Client: A loop phenylalanine stands out at this site on my target, a NUDIX domain-containing protein from Parvibaculaceae.

The target sequence is: MWARPKGQAGPNGQAGDIPRVRGLVQPLLWRVLQVGYRLKRLHAALFRPVTLGVRALVRNDEGHVLLIRHTYVPGWFMPGGGVGKDETLEAAVARELHEEAGIRALGDMNLVGAYANFLQLKSDHVLVYEVPHWEEAGPAPHLGFEIAEIGFFPPDALPEGTSPGTRLRIEEALTRRRTTVYW

The starting nanobody is: EVQLVESGGRLVRTGGSLRLSCAASGFTGRPHQIGWFRQAPGKEREVVAAISVSDDDPTHASFVKGRFTISRDNAKNTVYLQMNSLKPEDTAVYYCAAKQYKKRGNLLMKLYWGQGTQVTVSS

This is the structural model for those sequences.
């Protein structure tokens, strides 16, 4: 169950929401953004690129699982995100952990599984990595208000609104039983 | 209990100035960051400015640079947003938000919100 929106989402970047800081810049910038946006949508519709995402399974000494809640997206999730060009899967895990949760991964990670996510016409694959060794690295260095809450939760008492995929992947990792190839 | 109380929102004319205040209380230490957000009707909430409390390091959104200035009173847990050269597109509910990291227990970080204060800029 996702968190109830108050009729408006919090701040984020919108394609048409570019401030008028200089008159000439806004009209030209608006045109460039509109053309770029349309080209990107056409590319996605015609080619449907395969994308990779990662999720980090992090547990503390009590066996509780690290989850984050985004400011503008309902629900609780494992930290993670998309894999960049020329970026290894483990580097993406480490980067996302640091960016989203202020966690520095230490040493090796273990691949739990890879899961297809084809919802909303995406051709996406999500890889879940267990990160057994880590330390707190402190606050994120920028305007990072995209994350509303970060915490550790007992796996048998995950917070309300934890996404179904997150619940299943946590259960599968903890029991070492894979029930599906889909997220 | 943690509280963030905004004040100072009102009606002003285009080109005018306004100063918002955010009083923070109930934290078991100092919050790590305090910032200002705004939400215009029918739009998503967006960050305006933030300040790191430990080193008084302000950061401003590009659309307000040169017009708005965030500052903090070192003697109080109060953060200000000075808004100059106001435009009708600055009309919004302005929210204070504070981010605090915890070192104990299972909660590592939480973001707290105020109730908001209305700023209206007339033509």
């Amino acid at each position: 169950m996702w968190a109830r929106p108050k009729g408006q989402a919090g701040p984020n970047g919108q394609a048409g929401d570019i401030p008028r800081v200089r008159g000439l810049v806004q009209p030209l910038l608006w045109r460039v953004l509109q053309v770029g946006y349309r080209l990107k949508r056409l590319h996605a519709a015609l080619f449907r690129p395969v994308t990779l995402g990662v999720r980090a399974l992090v547990r503390n000494d009590e066996g509780h699982v690290l989850l984050i809640r985004h400011t503008y997206v309902p629900g609780w999730f494992m930290p993670g995100g998309g894999v960049g060009k020329d970026e290894t899967l483990e580097a993406a895990v480490a980067r996302e952990l640091h960016e989203e949760a202020g966690i520095r991964a230490l040493g090796d990670m273990n691949l739990v599984g890879a899961y297809a996510n084809f919802l909303q016409l995406k051709s996406d694959h999500v890889l879940v990595y267990e990160v057994p060794h880590w330390e707190e690295a402190g606050p994120a260095p920028h305007l990072g208000f995209e994350i509303a809450e970060i915490g550790f939760f007992p796996p048998d008492a995950l917070p309300e609104g934890t996404s179904p995929g997150t619940r299943l992947r946590i259960e599968e990792a903890l029991t070492r039983r894979r029930t599906t190839v889909y997220w | 209990e943690v509280q963030l109380v905004e004040s100072g929102g009102r009606l002003v004319r285009t080109g005018g100035s306004l100063r918002l205040s955010c009083a923070a209380s109930g934290f078991t230490g100092r919050p790590h960051q305090i910032g200002w957000f705004r939400q215009a009707p029918g739009k998503e909430r967006e960050v305006v400015a933030a300040i790191s409390v430990s080193d008084d390091d302000p950061t401003h959104a590009s659309f307000v640079k040169g017009r708005f200035t965030i500052s903090r009173d070192n003697a109080k847990n109060t953060v200000y947003l000075q808004m100059n050269s106001l435009k009708p597109e600055d009309t919004a509910v302005y929210y204070c938000a504070a981010k605090q990291y915890k070192k104990r227990g299972n909660l590592l970080m939480k973001l707290y919100w105020g109730q908001g204060t209305q700023v209206t800029v007339s033509s």

How do they meet?

Consultant: Every structure and outcome here comes from computation, not from an assay. Numbering is sequential along each chain, with no antibody scheme. That phenylalanine is target F145, and binder F37, A50 and L111 rest against it. The binder's CDR3 loop also pairs its backbone with target A148, I150 and F152. This design is the running best to begin with.

Client: Does swapping M to I at binder position 109 leave predicted affinity intact?

Consultant: No, predicted affinity drops. In CDR3, M109 lies against target I147 and I150. Isoleucine keeps the packing and backbone hydrogen bond with I150 but loses I147, and the pose shifts. The shorter, branched side chain probably lacks the reach.

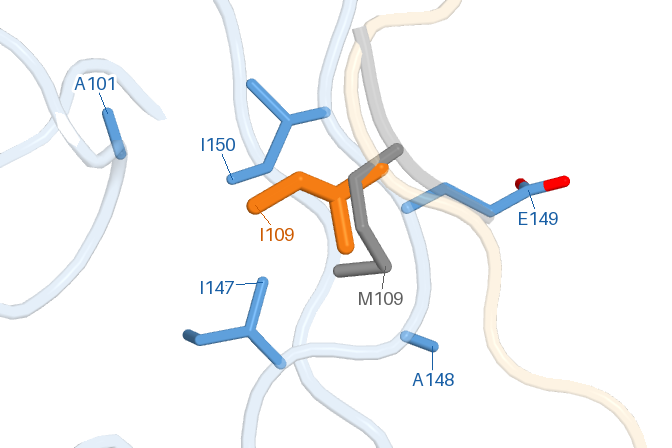
M to I at position 109 is shown near I147 and I150, with the old side chain gray, the new one orange and target residues blue. Dashes in these pictures mark polar contacts in a single prediction; the text counts only contacts that most of the models share.

Client: Say whether Y to H at position 101 raises predicted binding.

Consultant: It doesn't; it lowers it sharply in the prediction. Y101, in CDR3, rests on target P139, while the histidine design has no reliable pose. Aromatic rings stack well against proline, and a smaller, more polar ring may do so poorly.

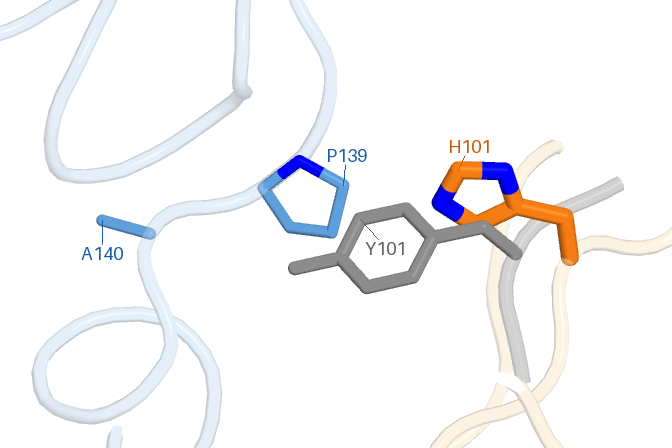
Y to H at position 101 is shown beside target P139 and A140.

Client: Would K to S at position 99, with L to Y at position 111, be a gain or a loss?

Consultant: A large predicted loss. In CDR3, K99 hydrogen-bonds to the backbone of target G144, and L111 touches target F145 and A148, pairing backbones with the latter. The variant cannot be placed with confidence. Serine may be too short or tyrosine too bulky, but neither swap is isolated.

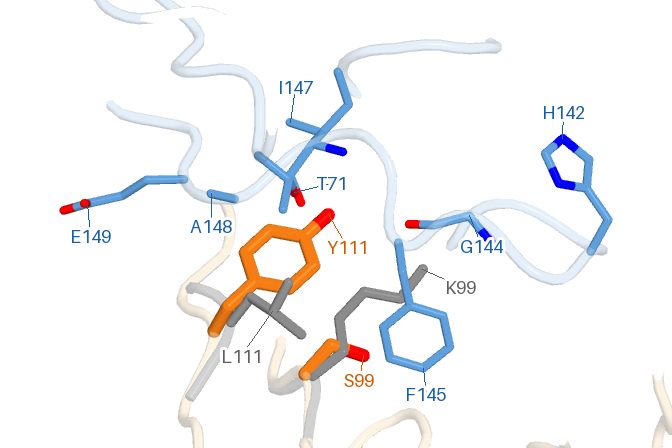
K to S at position 99 and L to Y at position 111 are overlaid on the earlier pose near target G144, F145 and A148.

Client: What's the outcome of G to F at position 29 plus Y to R at position 101?

Consultant: A steep reduction in predicted binding, with no dependable pose. G29, in CDR1, has no steady target contact, so I suspect the loss of the tyrosine ring from target P139, though either swap could contribute.

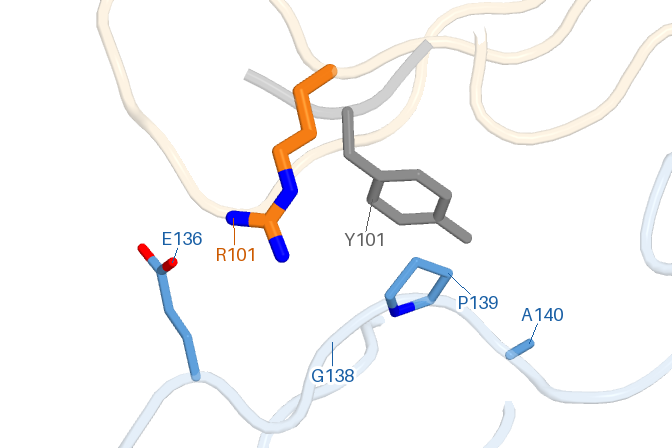
Y to R at position 101 is overlaid on the earlier pose near target E136, P139 and A140.

Client: Would one expect G to L at position 35 to bind less well than the running best?

Consultant: Yes, much weaker binding is expected. G35, in CDR1, only grazes target F145, and with leucine the pose becomes uncertain. Having no side chain, glycine probably leaves room for the target's ring.

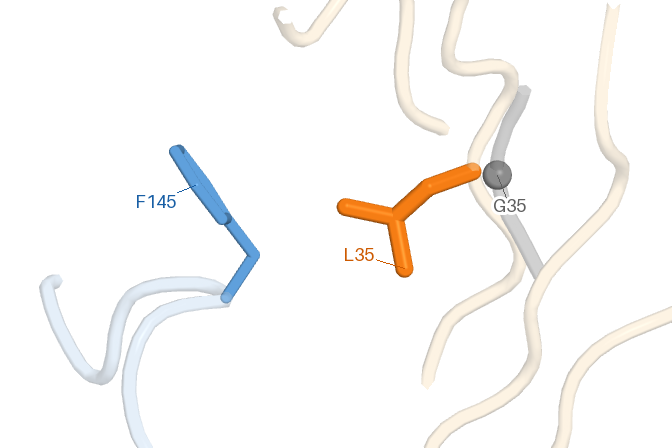
G to L at position 35 is shown beside target F145.

Client: Does M to L at position 109 preserve predicted affinity?

Consultant: No, it is predicted to fall. Like isoleucine, leucine keeps the backbone bond and packing with target I150, loses target I147 and shifts the pose. Being hydrophobic seems insufficient here without methionine's length and flexibility.

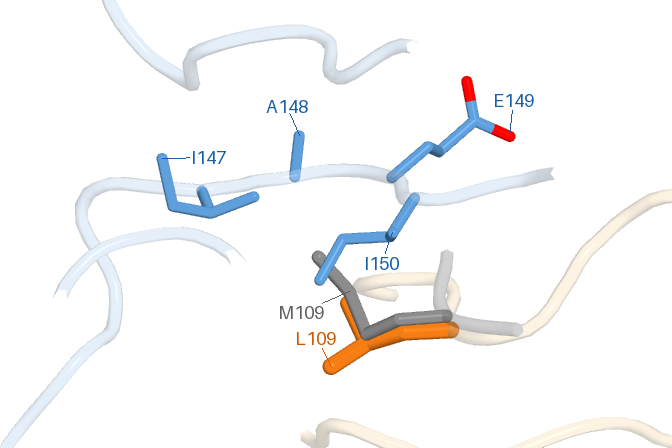
M to L at position 109 is shown near target I147 and I150.

Client: Tell me whether T to V at position 59, with Y to H at position 101, raises modelled binding.

Consultant: It doesn't; modelled binding falls heavily, and no trustworthy pose emerges. T59, in CDR2, makes no consistent target contact. The histidine swap, opposite target P139, is already very costly alone, so this says little about valine.

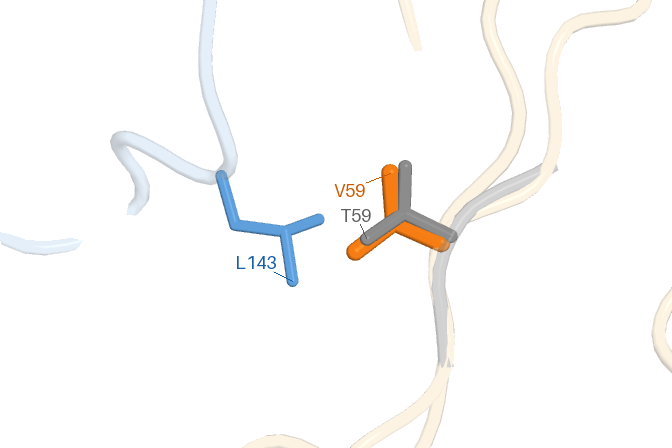
T to V at position 59 is overlaid on the earlier pose near target L143.

Client: Is L to Q at position 108 a gain or a loss?

Consultant: A large loss in predicted binding. L108, in CDR3, pairs backbones with target I150 and nestles against I150 and F152. Glutamine leaves the pose unresolved, plausibly because its polar amide suits that hydrophobic patch poorly.

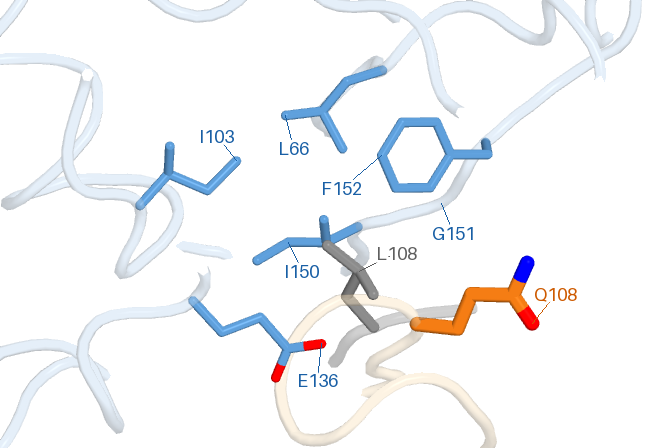
L to Q at position 108 is shown among target L66, I103, I150 and F152.

Client: What comes of K to N at position 99?

Consultant: An improvement in predicted binding. Lysine's hydrogen bond to the target G144 backbone gives way to asparagine packing against target F145, and the pose shifts. A compact, neutral side chain may fit better beside the ring. This design becomes the running best, and N99 carries forward.

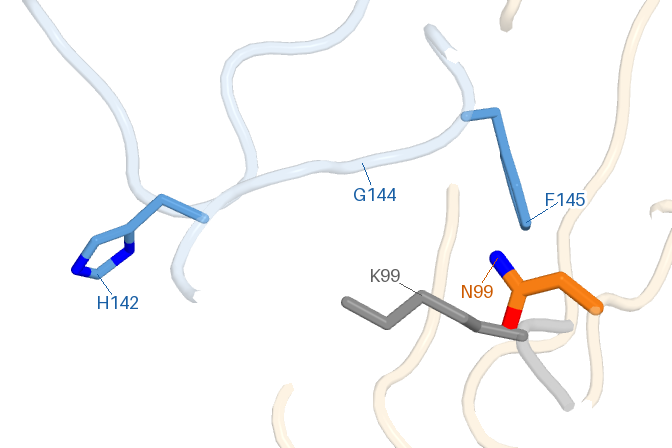
K to N at position 99 is shown near target H142, G144 and F145.

Client: Is weaker binding predicted for N to L at position 106 with L to D at position 107?

Consultant: Yes, far weaker binding is predicted. In the running best's CDR3, N106 hydrogen-bonds to target N60 and H64, and both packs and pairs backbones with target F152. Binder L107 leans on target E149. The variant finds no convincing pose. Leucine cannot make side-chain hydrogen bonds, and aspartate may repel E149, but the effects cannot be separated.

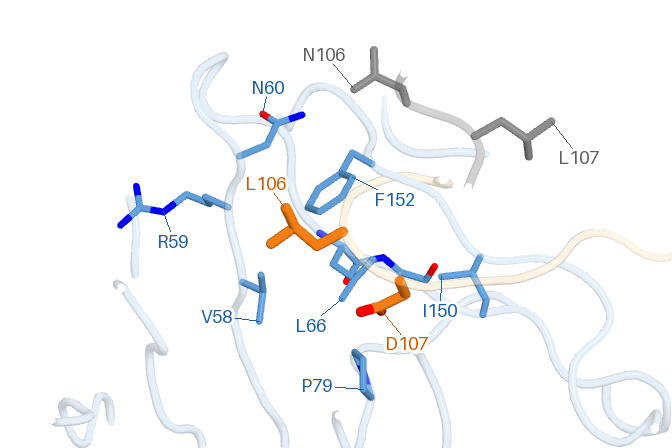
N to L at position 106 and L to D at position 107 are overlaid on the earlier pose near target N60, I150 and F152.

Client: Does G to L at position 35, with T to K at position 59, leave computed affinity intact?

Consultant: No, computed affinity drops greatly, and the binder's placement is uncertain. Beforehand, G35 just brushes target F145 and T59 has no stable contact. Leucine alone is very costly in the starting design, so crowding of F145 could explain this without lysine.

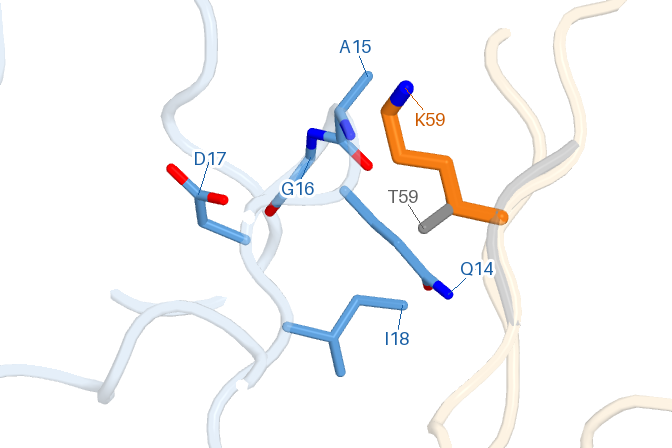
T to K at position 59 is overlaid on the earlier pose near target Q14 through I18.

Client: Say whether I to M at position 34, with P to T at position 58, raises predicted binding.

Consultant: It does, in the prediction. Position 34, in CDR1, skims target F145 before and after, while T58, in CDR2, gains a faint touch on target L143. The pose shifts, and binder Q33 now packs against L143. That resettling may be the benefit, though neither swap can take sole credit. Both carry forward into the running best.

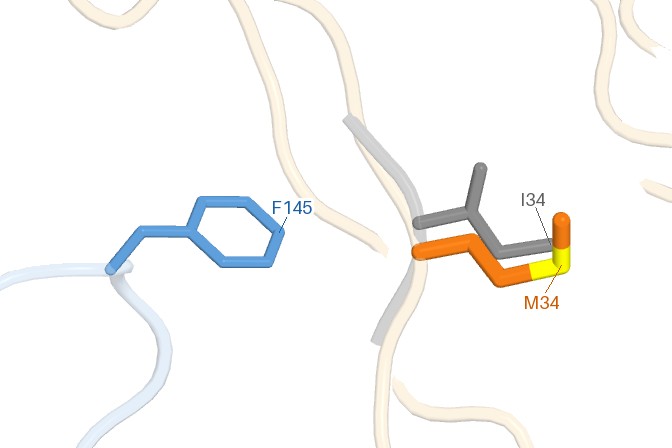
I to M at position 34 is shown beside target F145.

Client: Would Y to P at position 101 be a gain or a loss?

Consultant: A large predicted loss. Y101 now both covers target P139 and hydrogen-bonds to the target A140 backbone, whereas proline yields no reliable pose. It removes the aromatic ring and constrains the loop, and either could matter.

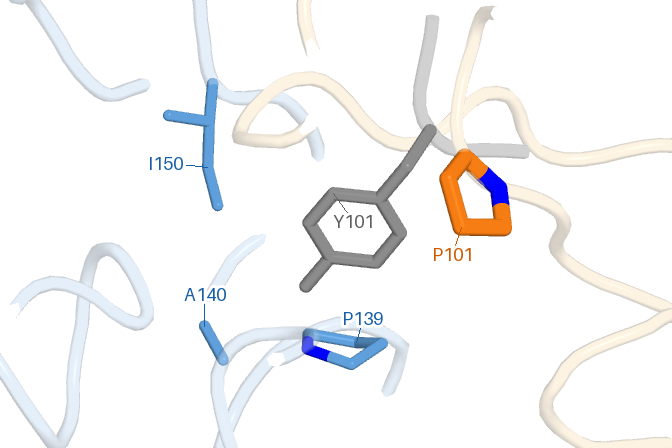
Y to P at position 101 is shown near target P139, A140 and I150.

Client: What's the outcome of Q to I at position 33 with M to L at position 109?

Consultant: A large reduction in modelled binding. Q33, in CDR1, contacts target L143 and F145 and hydrogen-bonds to the G144 backbone; isoleucine keeps only F145. Leucine again loses target I147 while holding I150. Elsewhere, binder N106 loses hydrogen bonds to target N60 and E62, and a new salt bridge from binder K110 to target E149 apparently cannot compensate. Leucine is unfavorable alone in the starting design, so isoleucine's share is uncertain.

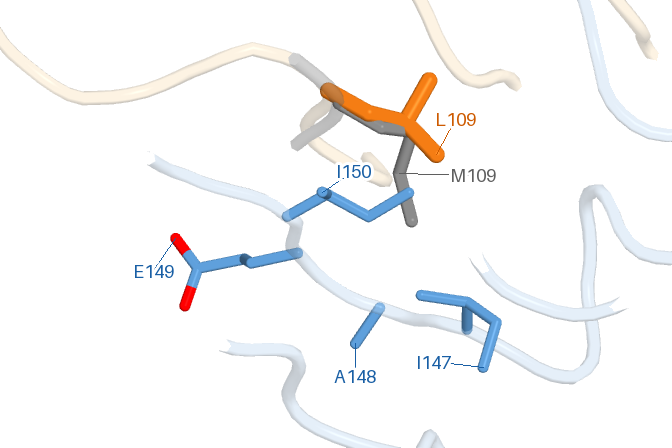
M to L at position 109 is shown beside target I147 through I150.

Client: Would one expect Y to H at position 101 to weaken the current running best?

Consultant: Yes, much weaker binding is expected. Tyrosine's contacts with target P139 and A140 give way to an uncertain pose. The swaps carried forward do not appear to ease the need for the larger ring.

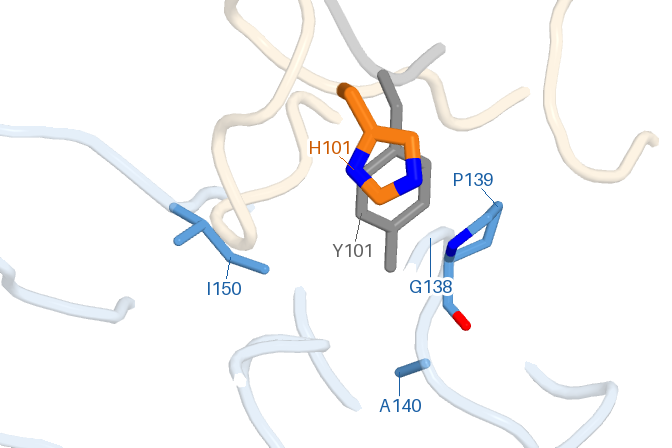
Y to H at position 101 is overlaid on the earlier pose near target P139 and A140.

Client: Does R to G at position 104 leave predicted affinity intact?

Consultant: No, predicted affinity actually increases. R104, in CDR3, has no lasting target contact, while the glycine backbone hydrogen-bonds to target E136. Glycine's flexibility may let the loop turn toward that residue. This design becomes the running best.

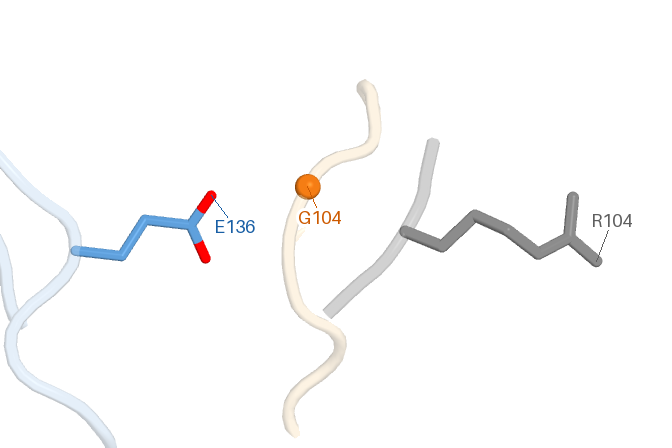
R to G at position 104 is shown near target E136, with the old binder overlaid on the new pose.

Client: Which design is best overall?

Consultant: That one, which is predicted to bind far better than the start. It carries I to M at position 34, P to T at position 58, K to N at position 99 and R to G at position 104.

Its sequence is: EVQLVESGGRLVRTGGSLRLSCAASGFTGRPHQMGWFRQAPGKEREVVAAISVSDDDTTHASFVKGRFTISRDNAKNTVYLQMNSLKPEDTAVYYCAANQYKKGGNLLMKLYWGQGTQVTVSS

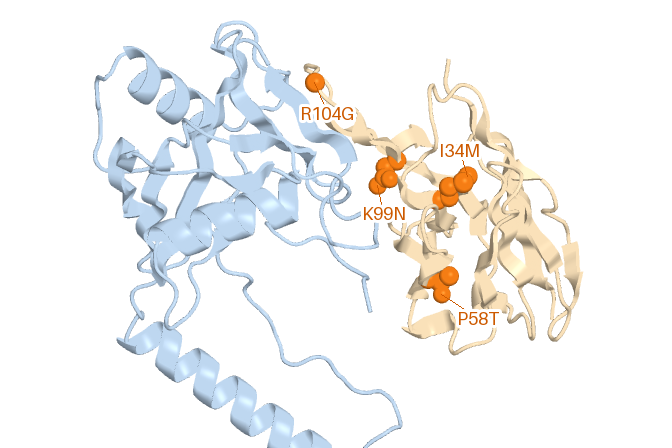
The whole final complex shows the target in pale blue and the binder in pale orange, with side chains that differ from the start as orange spheres.

Client: What does this target want from a binder?

Consultant: The predictions favor a CDR3 that pairs its backbone with the target strand from A148 to F152. Along it, they favor hydrophobic L108 and long, flexible M109, which reaches target I147. Binder N106 supplies hydrogen bonds to target N60, E62 and H64, and binder L107 and L111 add packing, though these three are varied only in double swaps.

Around target L143 and F145, they favor polar Q33, compact N99 and the room left by G35, with M34 and T58 supported as a pair. They also favor tyrosine at 101 against target P139, and glycine at 104 near target E136. They argue against bulk at 35, a polar side chain at 108, branched replacements at 109 and giving up the tyrosine at 101.